Engineer: The target is a GP-PDE domain-containing protein: MTERIRHPYLDHPGPIAFAHRGGTANGLENTARQFRRAVEAGYRYIETDVHTTRDGRLVAFHDATLDRVTDGTGRIADLPWRDVARARVAGEEPVPLFEELLETFPEVRWNVDVKAEAALLPFLDLVGRTGSWDRICLGSFSEARVVRAQRLAGPRLATSYGTRGC

The starting nanobody is: QVQLQESGGGLVQPGGSLRLSCAASGFTSNIQAWYWVRQAPGEGREWVSVIFFASGTTYYADSVKGRFTIARDNVKNTLYLLMDSLKSDDTAVYYCAADEVDVDLDTATDHWGQGTQVTVSS

Here is the predicted structure of the unmutated complex.
């Protein structure tokens, strides 16, 4: 009997279903509250997006700017973490650091859309420093970004092109 | 303009050691990583090792883990690859590369050296 070898990201008992941004109800996408609700609903695979602040901190956030879903304004890449940390999603929830999400939700396997080239290396460094290779799939609509990620991190990084899981 | 020059390659017997160097000039604050790849005859490029500039964190391909060490000297602006317990499978041209990001254009550029030959043969 031949056992099929898969990347550990996919080695999970039970159904593989993704909570997109942790759920978008009530404008609370990409927040710790919504990620917790997704885990409580039985999800173990969560899709999120990351941007980096001007000073290199990775945040879970979809848009390049704070304006649509928070009380803050401006481009995340142009703001220091200190300023992003003051914004509130739907007036309630902080923008989470992705590092903190990895720690808070150890049971979660993440599909992460890295939204800018400037965020890729901080992201790969975080995954490496935390030993989280088996919990991470990098997604991107940019083939160039996927190739760059593979070149910088080698075969240990799970990747997908487009919106599909690994 | 970023320029990279490798040196230190040569002929060595199995079990031997070499130290590769990659001298850099023209670095900007936008350089995020230095890494080594290698290319054996008739094969594609294989990722070997990386050091992330800001954190100093290092990673290795499984095929070289425990035998190779990547290190940098910020004063001399030089990247090293210390290769121990060399095997015939390590025979390749070794390339140094530096990863640069332009935040305003949302682009990444790799800067490459010309390569240095490592030959492991009896």
């Amino acid at each position: 009997m031949t056992e099929r070898i898969r990347h550990p990201y996919l080695d999970h008992p039970g159904p593989i279903a993704f909570a997109h941004r942790g759920g978008t109800a009530n404008g609370l996408e990409n927040t710790a509250r919504q990620f917790r609700r997704a885990v409580e609903a039985g999800y173990r695979y969560i899709e999120t997006d990351v941007h980096t602040t001007r000073d290199g901190r990775l945040v879970a956030f979809h848009d390049a700017t704070l304006d649509r879903v928070t009380d803050g304004t401006g481009r995340i890449a142009d703001l220091p973490w200190r300023d992003v940390a003051r914004a509130r999603v739907a007036g309630e929830e902080p923008v989470p650091l992705f590092e903190e999400l990895l720690e808070t939700f150890p049971e979660v396997r993440w599909n992460v859309d890295v939204k800018a080239e400037a965020a890729l290396l901080p992201f790969l460094d975080l995954v490496g420093r935390t030993g989280s290779w088996d919990r991470i799939c990098l997604g991107s609509f940019s083939e160039a970004r996927v190739v760059r990620a593979q070149r910088l991190a080698g075969p240990r990084l799970a990747t997908s092109y487009g919106t599909r899981g690994c | 303009q970023v320029q990279l020059q490798e040196s230190g390659g040569g002929l060595v017997q199995p079990g031997g050691s070499l130290r590769l160097s990659c001298a850099a000039s023209g670095f900007t604050s936008n350089i995020q990583a230095w890494y080594w790849v290698r290319q054996a005859p008739g094969e594609g490029r294989e990722w070997v090792s990386v050091i992330f500039f800001a954190s100093g964190t290092t990673y290795y391909a499984d095929s070289v883990k425990g035998r190779f060490t990547i290190a940098r000297d910020n004063v001399k602006n030089t990247l090293y690859l210390l290769m121990d317990s060399l095997k015939s499978d390590d025979t390749a041209v070794y390339y140094c590369a530096a990863d640069e990001v332009d935040v305003d254009l949302d682009t990444a550029t790799d800067h490459w050296g010309q390569g240095t030959q490592v030959t492991v043969s009896s």

Analyst: Every structure described here, and every gain, loss or lack of change, is a computational estimate rather than a measurement.

Engineer: Numbering sequentially along each chain, what does Thr107Lys do in the binder's CDR3?

Analyst: The modelled interface improves, and this mutant becomes the current lead. Threonine and lysine each only graze the target's Glu117. A positive charge may suit that acidic neighbour, but no salt bridge appears, so the contacts leave the gain unexplained.

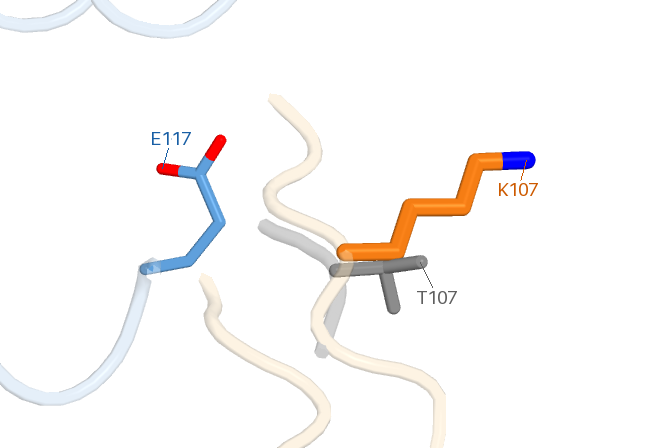
Thr107Lys beside target Glu117, with the old side chain gray, the new one orange and the target blue. Dashes in these pictures mark polar contacts in a single prediction; only those that persist from model to model count as bonds in the text.

Engineer: What about Thr57Asn, in CDR2?

Analyst: It is predicted to be beneficial and joins the current lead. Asparagine keeps threonine's hydrogen bond to the target's helical Asp125 and also rests against that residue, although binder Val101 loses touch with target Ala118. The longer amide side chain may fit the carboxylate more comfortably.

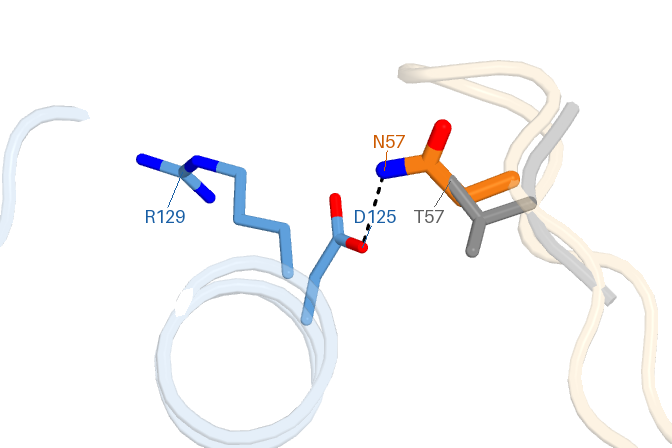
Thr57Asn with target Asp125 and Arg129.

Engineer: And Ala33Leu + Asn57Thr, changing CDR1 while restoring that threonine?

Analyst: The predicted effect is negative, so neither is kept. Ala33 only skims target Leu121 and Leu152, whereas leucine packs against Leu121. Position 57 trades its hold on target Asp125 for contact with Arg129, and binder Tyr35 comes away from target Arg151 and Leu152. This mutant cannot separate the effects of its mutations.

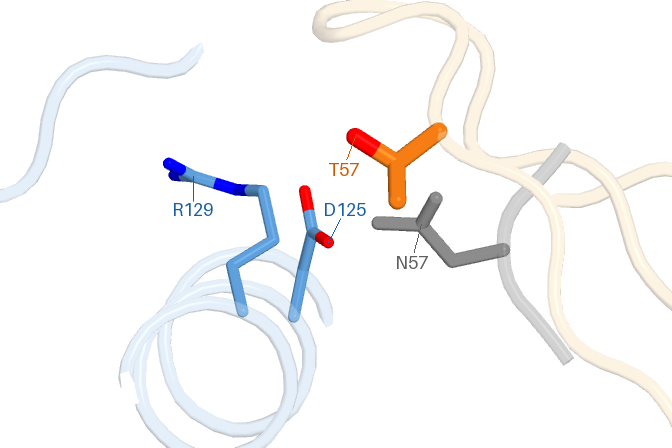
Asn57Thr with target Asp125 and Arg129.

Engineer: How does Gln32Val + Ala108Asp fare?

Analyst: It is predicted to be severely damaging and is dropped. In the current lead, Gln32 of CDR1 lies against target Leu121, and Ala108 of CDR3 against target Arg148. The mutant cannot be placed reliably on the target, so there are no new contacts to interpret and neither mutation can be singled out.

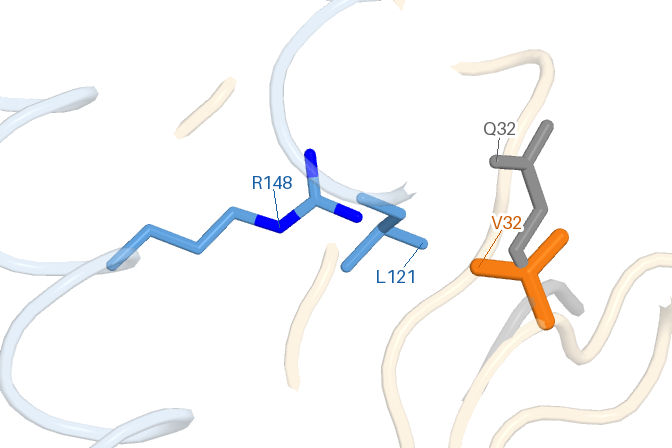
Gln32Val with target Leu121 and Arg148.

Engineer: What happens with Phe52Tyr + Asp99Val, in CDR2 and CDR3?

Analyst: The pair is predicted to strengthen binding, and both enter the current lead. Tyrosine covers target Leu121, Leu124 and Asp125 as phenylalanine does. Valine gives up aspartate's salt bridge to target Arg148, but still touches Arg148 and Leu152 and adds Leu121. Elsewhere, binder Trp47 gains packing with target Arg151, and binder Tyr59 with Asp125 and Arg129, while binder Asp106 loses its salt bridge to target Arg145. A nonpolar side chain plausibly suits the space between the leucines, though the credit belongs to the pair.

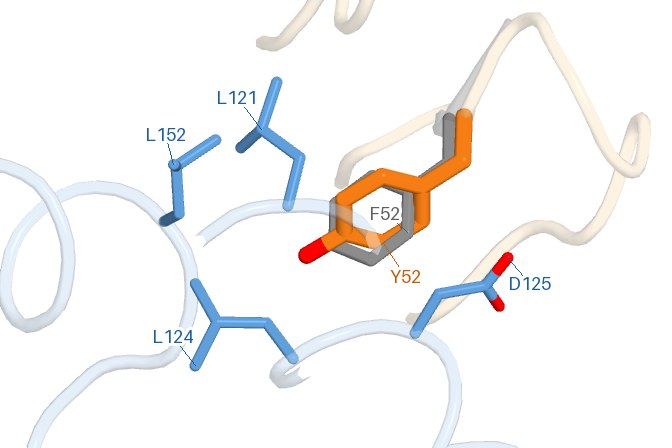
Phe52Tyr with target Leu121, Leu124, Asp125 and Leu152.

Engineer: What does Asp110Asn do, toward the end of CDR3?

Analyst: The modelled interface deteriorates sharply, so aspartate stays. It forms salt bridges with Arg148 and Arg151 on a target helix, whereas asparagine makes only glancing contact with Arg148. The side chains are nearly the same size, which points to the lost negative charge as the cause.

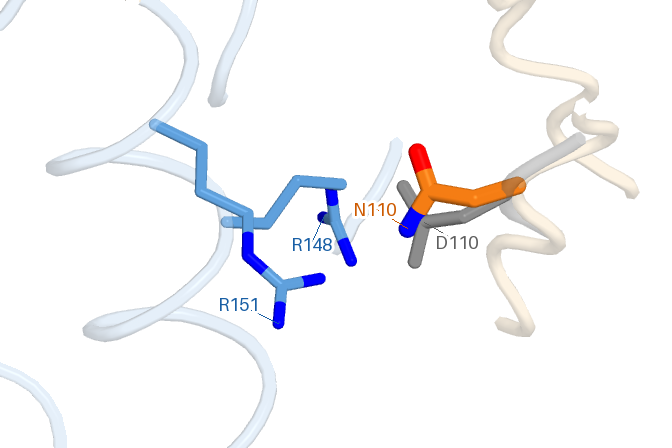
Asp110Asn with target Arg148 and Arg151.

Engineer: And Ala33Leu by itself?

Analyst: It is predicted to weaken binding, and alanine is retained. Ala33 now sits against target Leu121, and leucine reaches Leu152 as well. However, the binder's framework Trp47 loses its packing with target Arg151, Ala153 and Gly154. The added bulk may shift the binder, making a local contact at the expense of a broader fit.

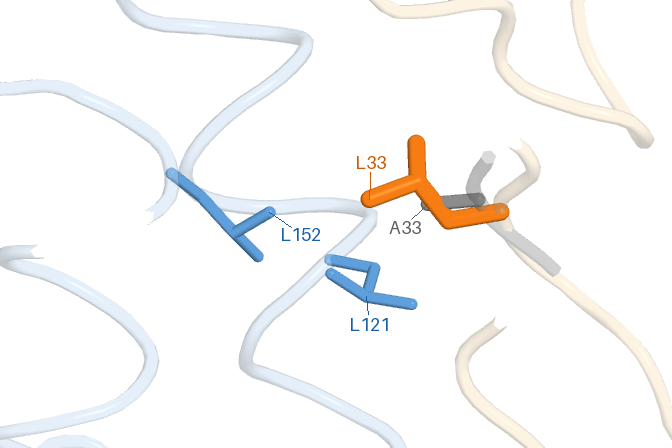
Ala33Leu with target Leu121 and Leu152.

Engineer: What about Ala108Lys, in CDR3?

Analyst: The predicted effect is strongly negative, leaving the current lead unchanged. Alanine nestles against target Glu117, and the mutant has no dependable binding arrangement. A long, positive side chain may lack room here or be repelled by nearby target Arg145 and Arg148, but that is conjecture.

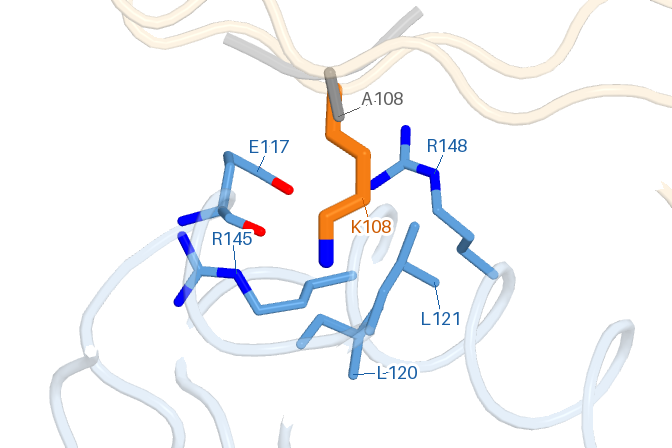
Ala108Lys laid onto the current lead's pose, with target Glu117, Leu120, Leu121, Arg145 and Arg148.

Engineer: How about Ala33Leu + Thr109Ile, spanning CDR1 and CDR3?

Analyst: This mutant is predicted to be deleterious and is set aside. Leucine again adds target Leu152 to its Leu121 contact, while binder Trp47 loses packing and binder Val99 parts from Leu152. Thr109 only brushes target Arg148, and isoleucine finds no lasting partner. The pattern resembles Ala33Leu alone, and isoleucine does not rescue it.

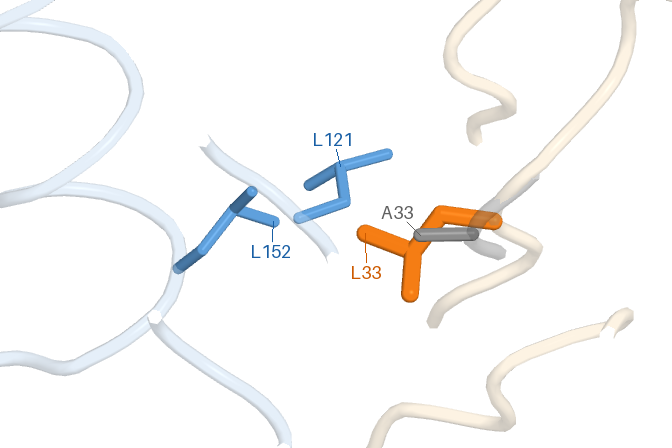
Ala33Leu in the double mutant, with target Leu121 and Leu152.

Engineer: What comes of Tyr59Trp, in CDR2?

Analyst: The modelled interface deteriorates, so tyrosine remains. It lies across target Asp125, Gly128 and Arg129, hydrogen bonding to the Asp125 side chain and to the backbone of Asp125 and Arg129. Tryptophan keeps the side-chain bond and the packing with Gly128 and Arg129, but loses the backbone bonds. Tyrosine's hydroxyl can both donate and accept, which probably serves this spot better than the indole's lone donor.

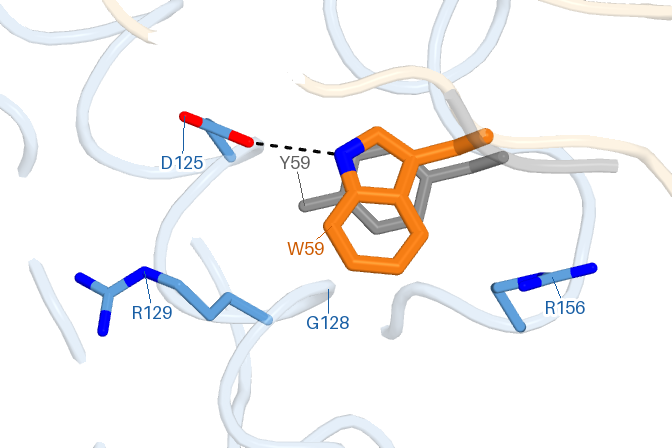
Tyr59Trp with target Asp125, Gly128, Arg129 and Arg156.

Engineer: And Asn57Ser + Asp110Glu?

Analyst: Together they are predicted to weaken binding, and neither is carried forward. Serine loses asparagine's hydrogen bond and scarcely reaches target Asp125. Glutamate preserves the salt bridges to target Arg148 and Arg151 and adds packing with Arg148, but binder Asp106 loosens its hold on target Glu117 and Ala118. The shorter residue at 57, the longer one at 110, or both could be responsible.

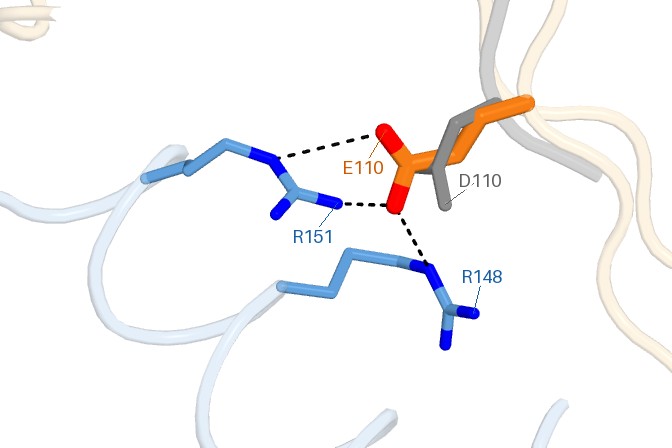
Asp110Glu with target Arg148 and Arg151.

Engineer: What does Asn57Gln do?

Analyst: Its predicted effect is negative, so asparagine stays. Glutamine still hydrogen bonds to target Asp125, and adds a bond to its backbone and contact with Arg129. Meanwhile, binder Tyr59 loses its own hydrogen bonds to Asp125. The longer amide seems to compete with its neighbour for the same partner.

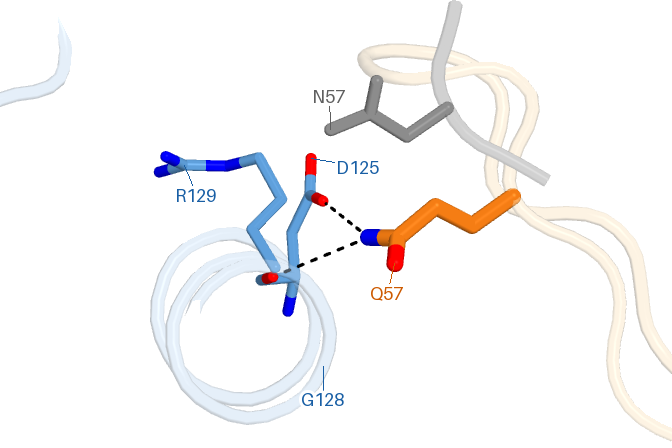
Asn57Gln with target Asp125, Gly128 and Arg129.

Engineer: How does Asp104Ala, in CDR3, compare?

Analyst: It is predicted to be neutral, and the current lead stands. Aspartate sits near the like-charged target Asp78, whereas alanine removes that pairing and just grazes target Arg75. Binder Tyr35 gains a hydrogen bond to target Arg151, and binder Asp106 loses its bond to the Ala118 backbone. These changes may cancel, or the repulsion may matter little.

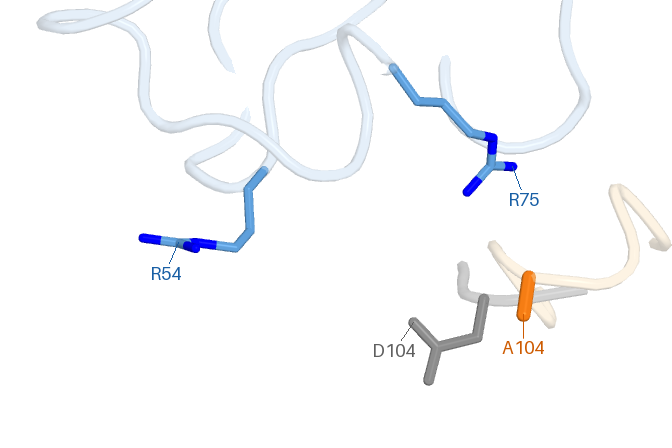
Asp104Ala with target Arg54 and Arg75.

Engineer: What about Asp106Ile, in the same loop?

Analyst: That is predicted to be highly deleterious and is discarded. Aspartate fits against target Ala116 and Glu117 and hydrogen bonds to the backbone of Glu117 and Ala118. Isoleucine keeps only a faint touch on Glu117, and the backbone of binder Val103 loses its bond to target Arg75. Backbone NH groups are exposed where a helix begins, so the carboxylate probably caps this helix, which a hydrocarbon cannot do.

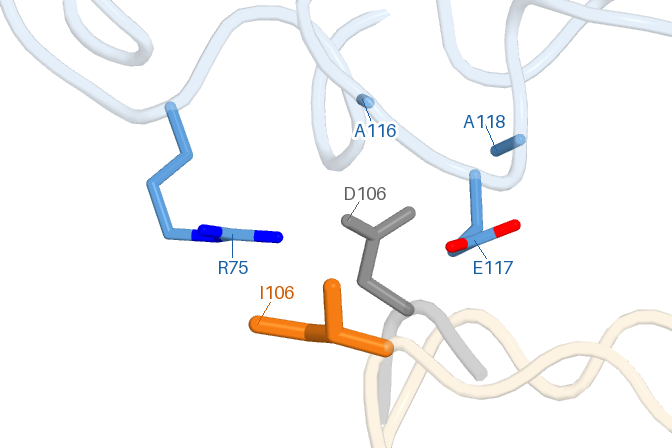
Asp106Ile with target Arg75, Ala116, Glu117 and Ala118.

Engineer: And Ser55Asn + Asp106Thr?

Analyst: The modelled interface deteriorates greatly, and both are left out. In the current lead, Ser55 of CDR2 hydrogen bonds to target Asp125, while Asp106 holds the target backbone. No trustworthy placement emerges for the mutant. Losing aspartate is a plausible cause, given Asp106Ile, but Ser55Asn may contribute.

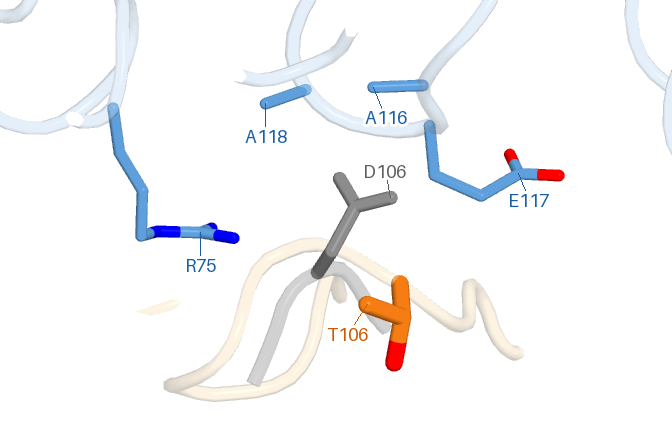
Asp106Thr with target Arg75, Ala116, Glu117 and Ala118.

Engineer: What happens with Gln32Glu, in CDR1?

Analyst: It is predicted to be damaging, so glutamine is retained. Both side chains lean on target Leu121, but binder Asp106 loses its bond to the backbone of target Ala118. A charge may be costly beside that leucine, although the local contacts do not explain the result.

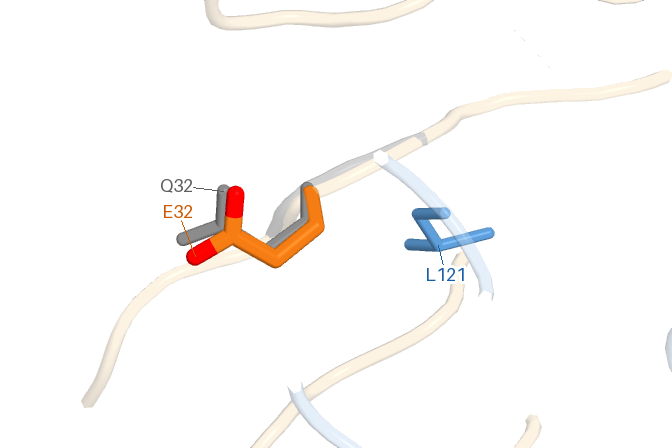
Gln32Glu with target Leu121.

Engineer: Which design ranks highest overall?

Analyst: The one carrying Phe52Tyr + Thr57Asn + Asp99Val + Thr107Lys. Its modelled interface improves greatly on the starting design and is predicted with confidence. Its sequence is: QVQLQESGGGLVQPGGSLRLSCAASGFTSNIQAWYWVRQAPGEGREWVSVIYFASGNTYYADSVKGRFTIARDNVKNTLYLLMDSLKSDDTAVYYCAAVEVDVDLDKATDHWGQGTQVTVSS

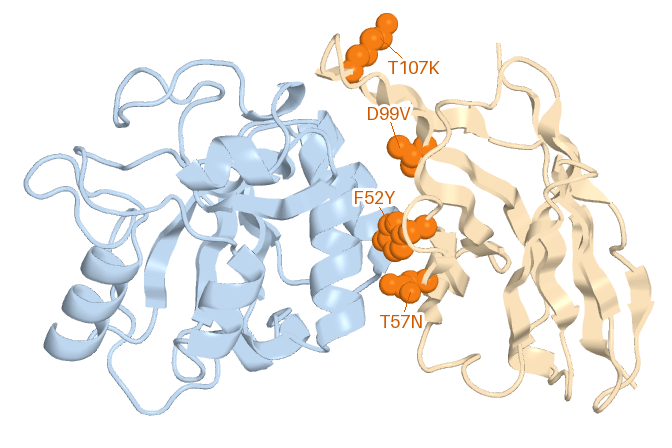
The whole final complex, with the target pale blue, the binder pale orange and the side chains that differ from the start as orange spheres.

Engineer: What does this target want from a binder?

Analyst: The predictions favor well-fitted, largely nonpolar cover for target Leu121, Leu124 and Leu152. The binder supplies a small Ala33, aromatic Tyr35 and Trp47, and Tyr52 with Val99, which are supported only as a pair. Beside them, neutral Gln32 is preferred to glutamate.

Around that patch, they favor precise polar partners. Binder Ser55, Asn57 and Tyr59 hydrogen bond to target Asp125, with asparagine preferred to threonine or glutamine at 57. Binder Asp106 meets the backbone of target Glu117 and Ala118, and binder Asp110 offers a negative charge to target Arg148 and Arg151. Lysine is favored at binder position 107 for unclear reasons, and 104 tolerates alanine.

The predictions argue most strongly against removing the binder's carboxylate at 106 or 110, or replacing small Ala108 with lysine. They also disfavor Leu33, Gln57 and Trp59, larger side chains that come with the loss of contacts the binder already makes.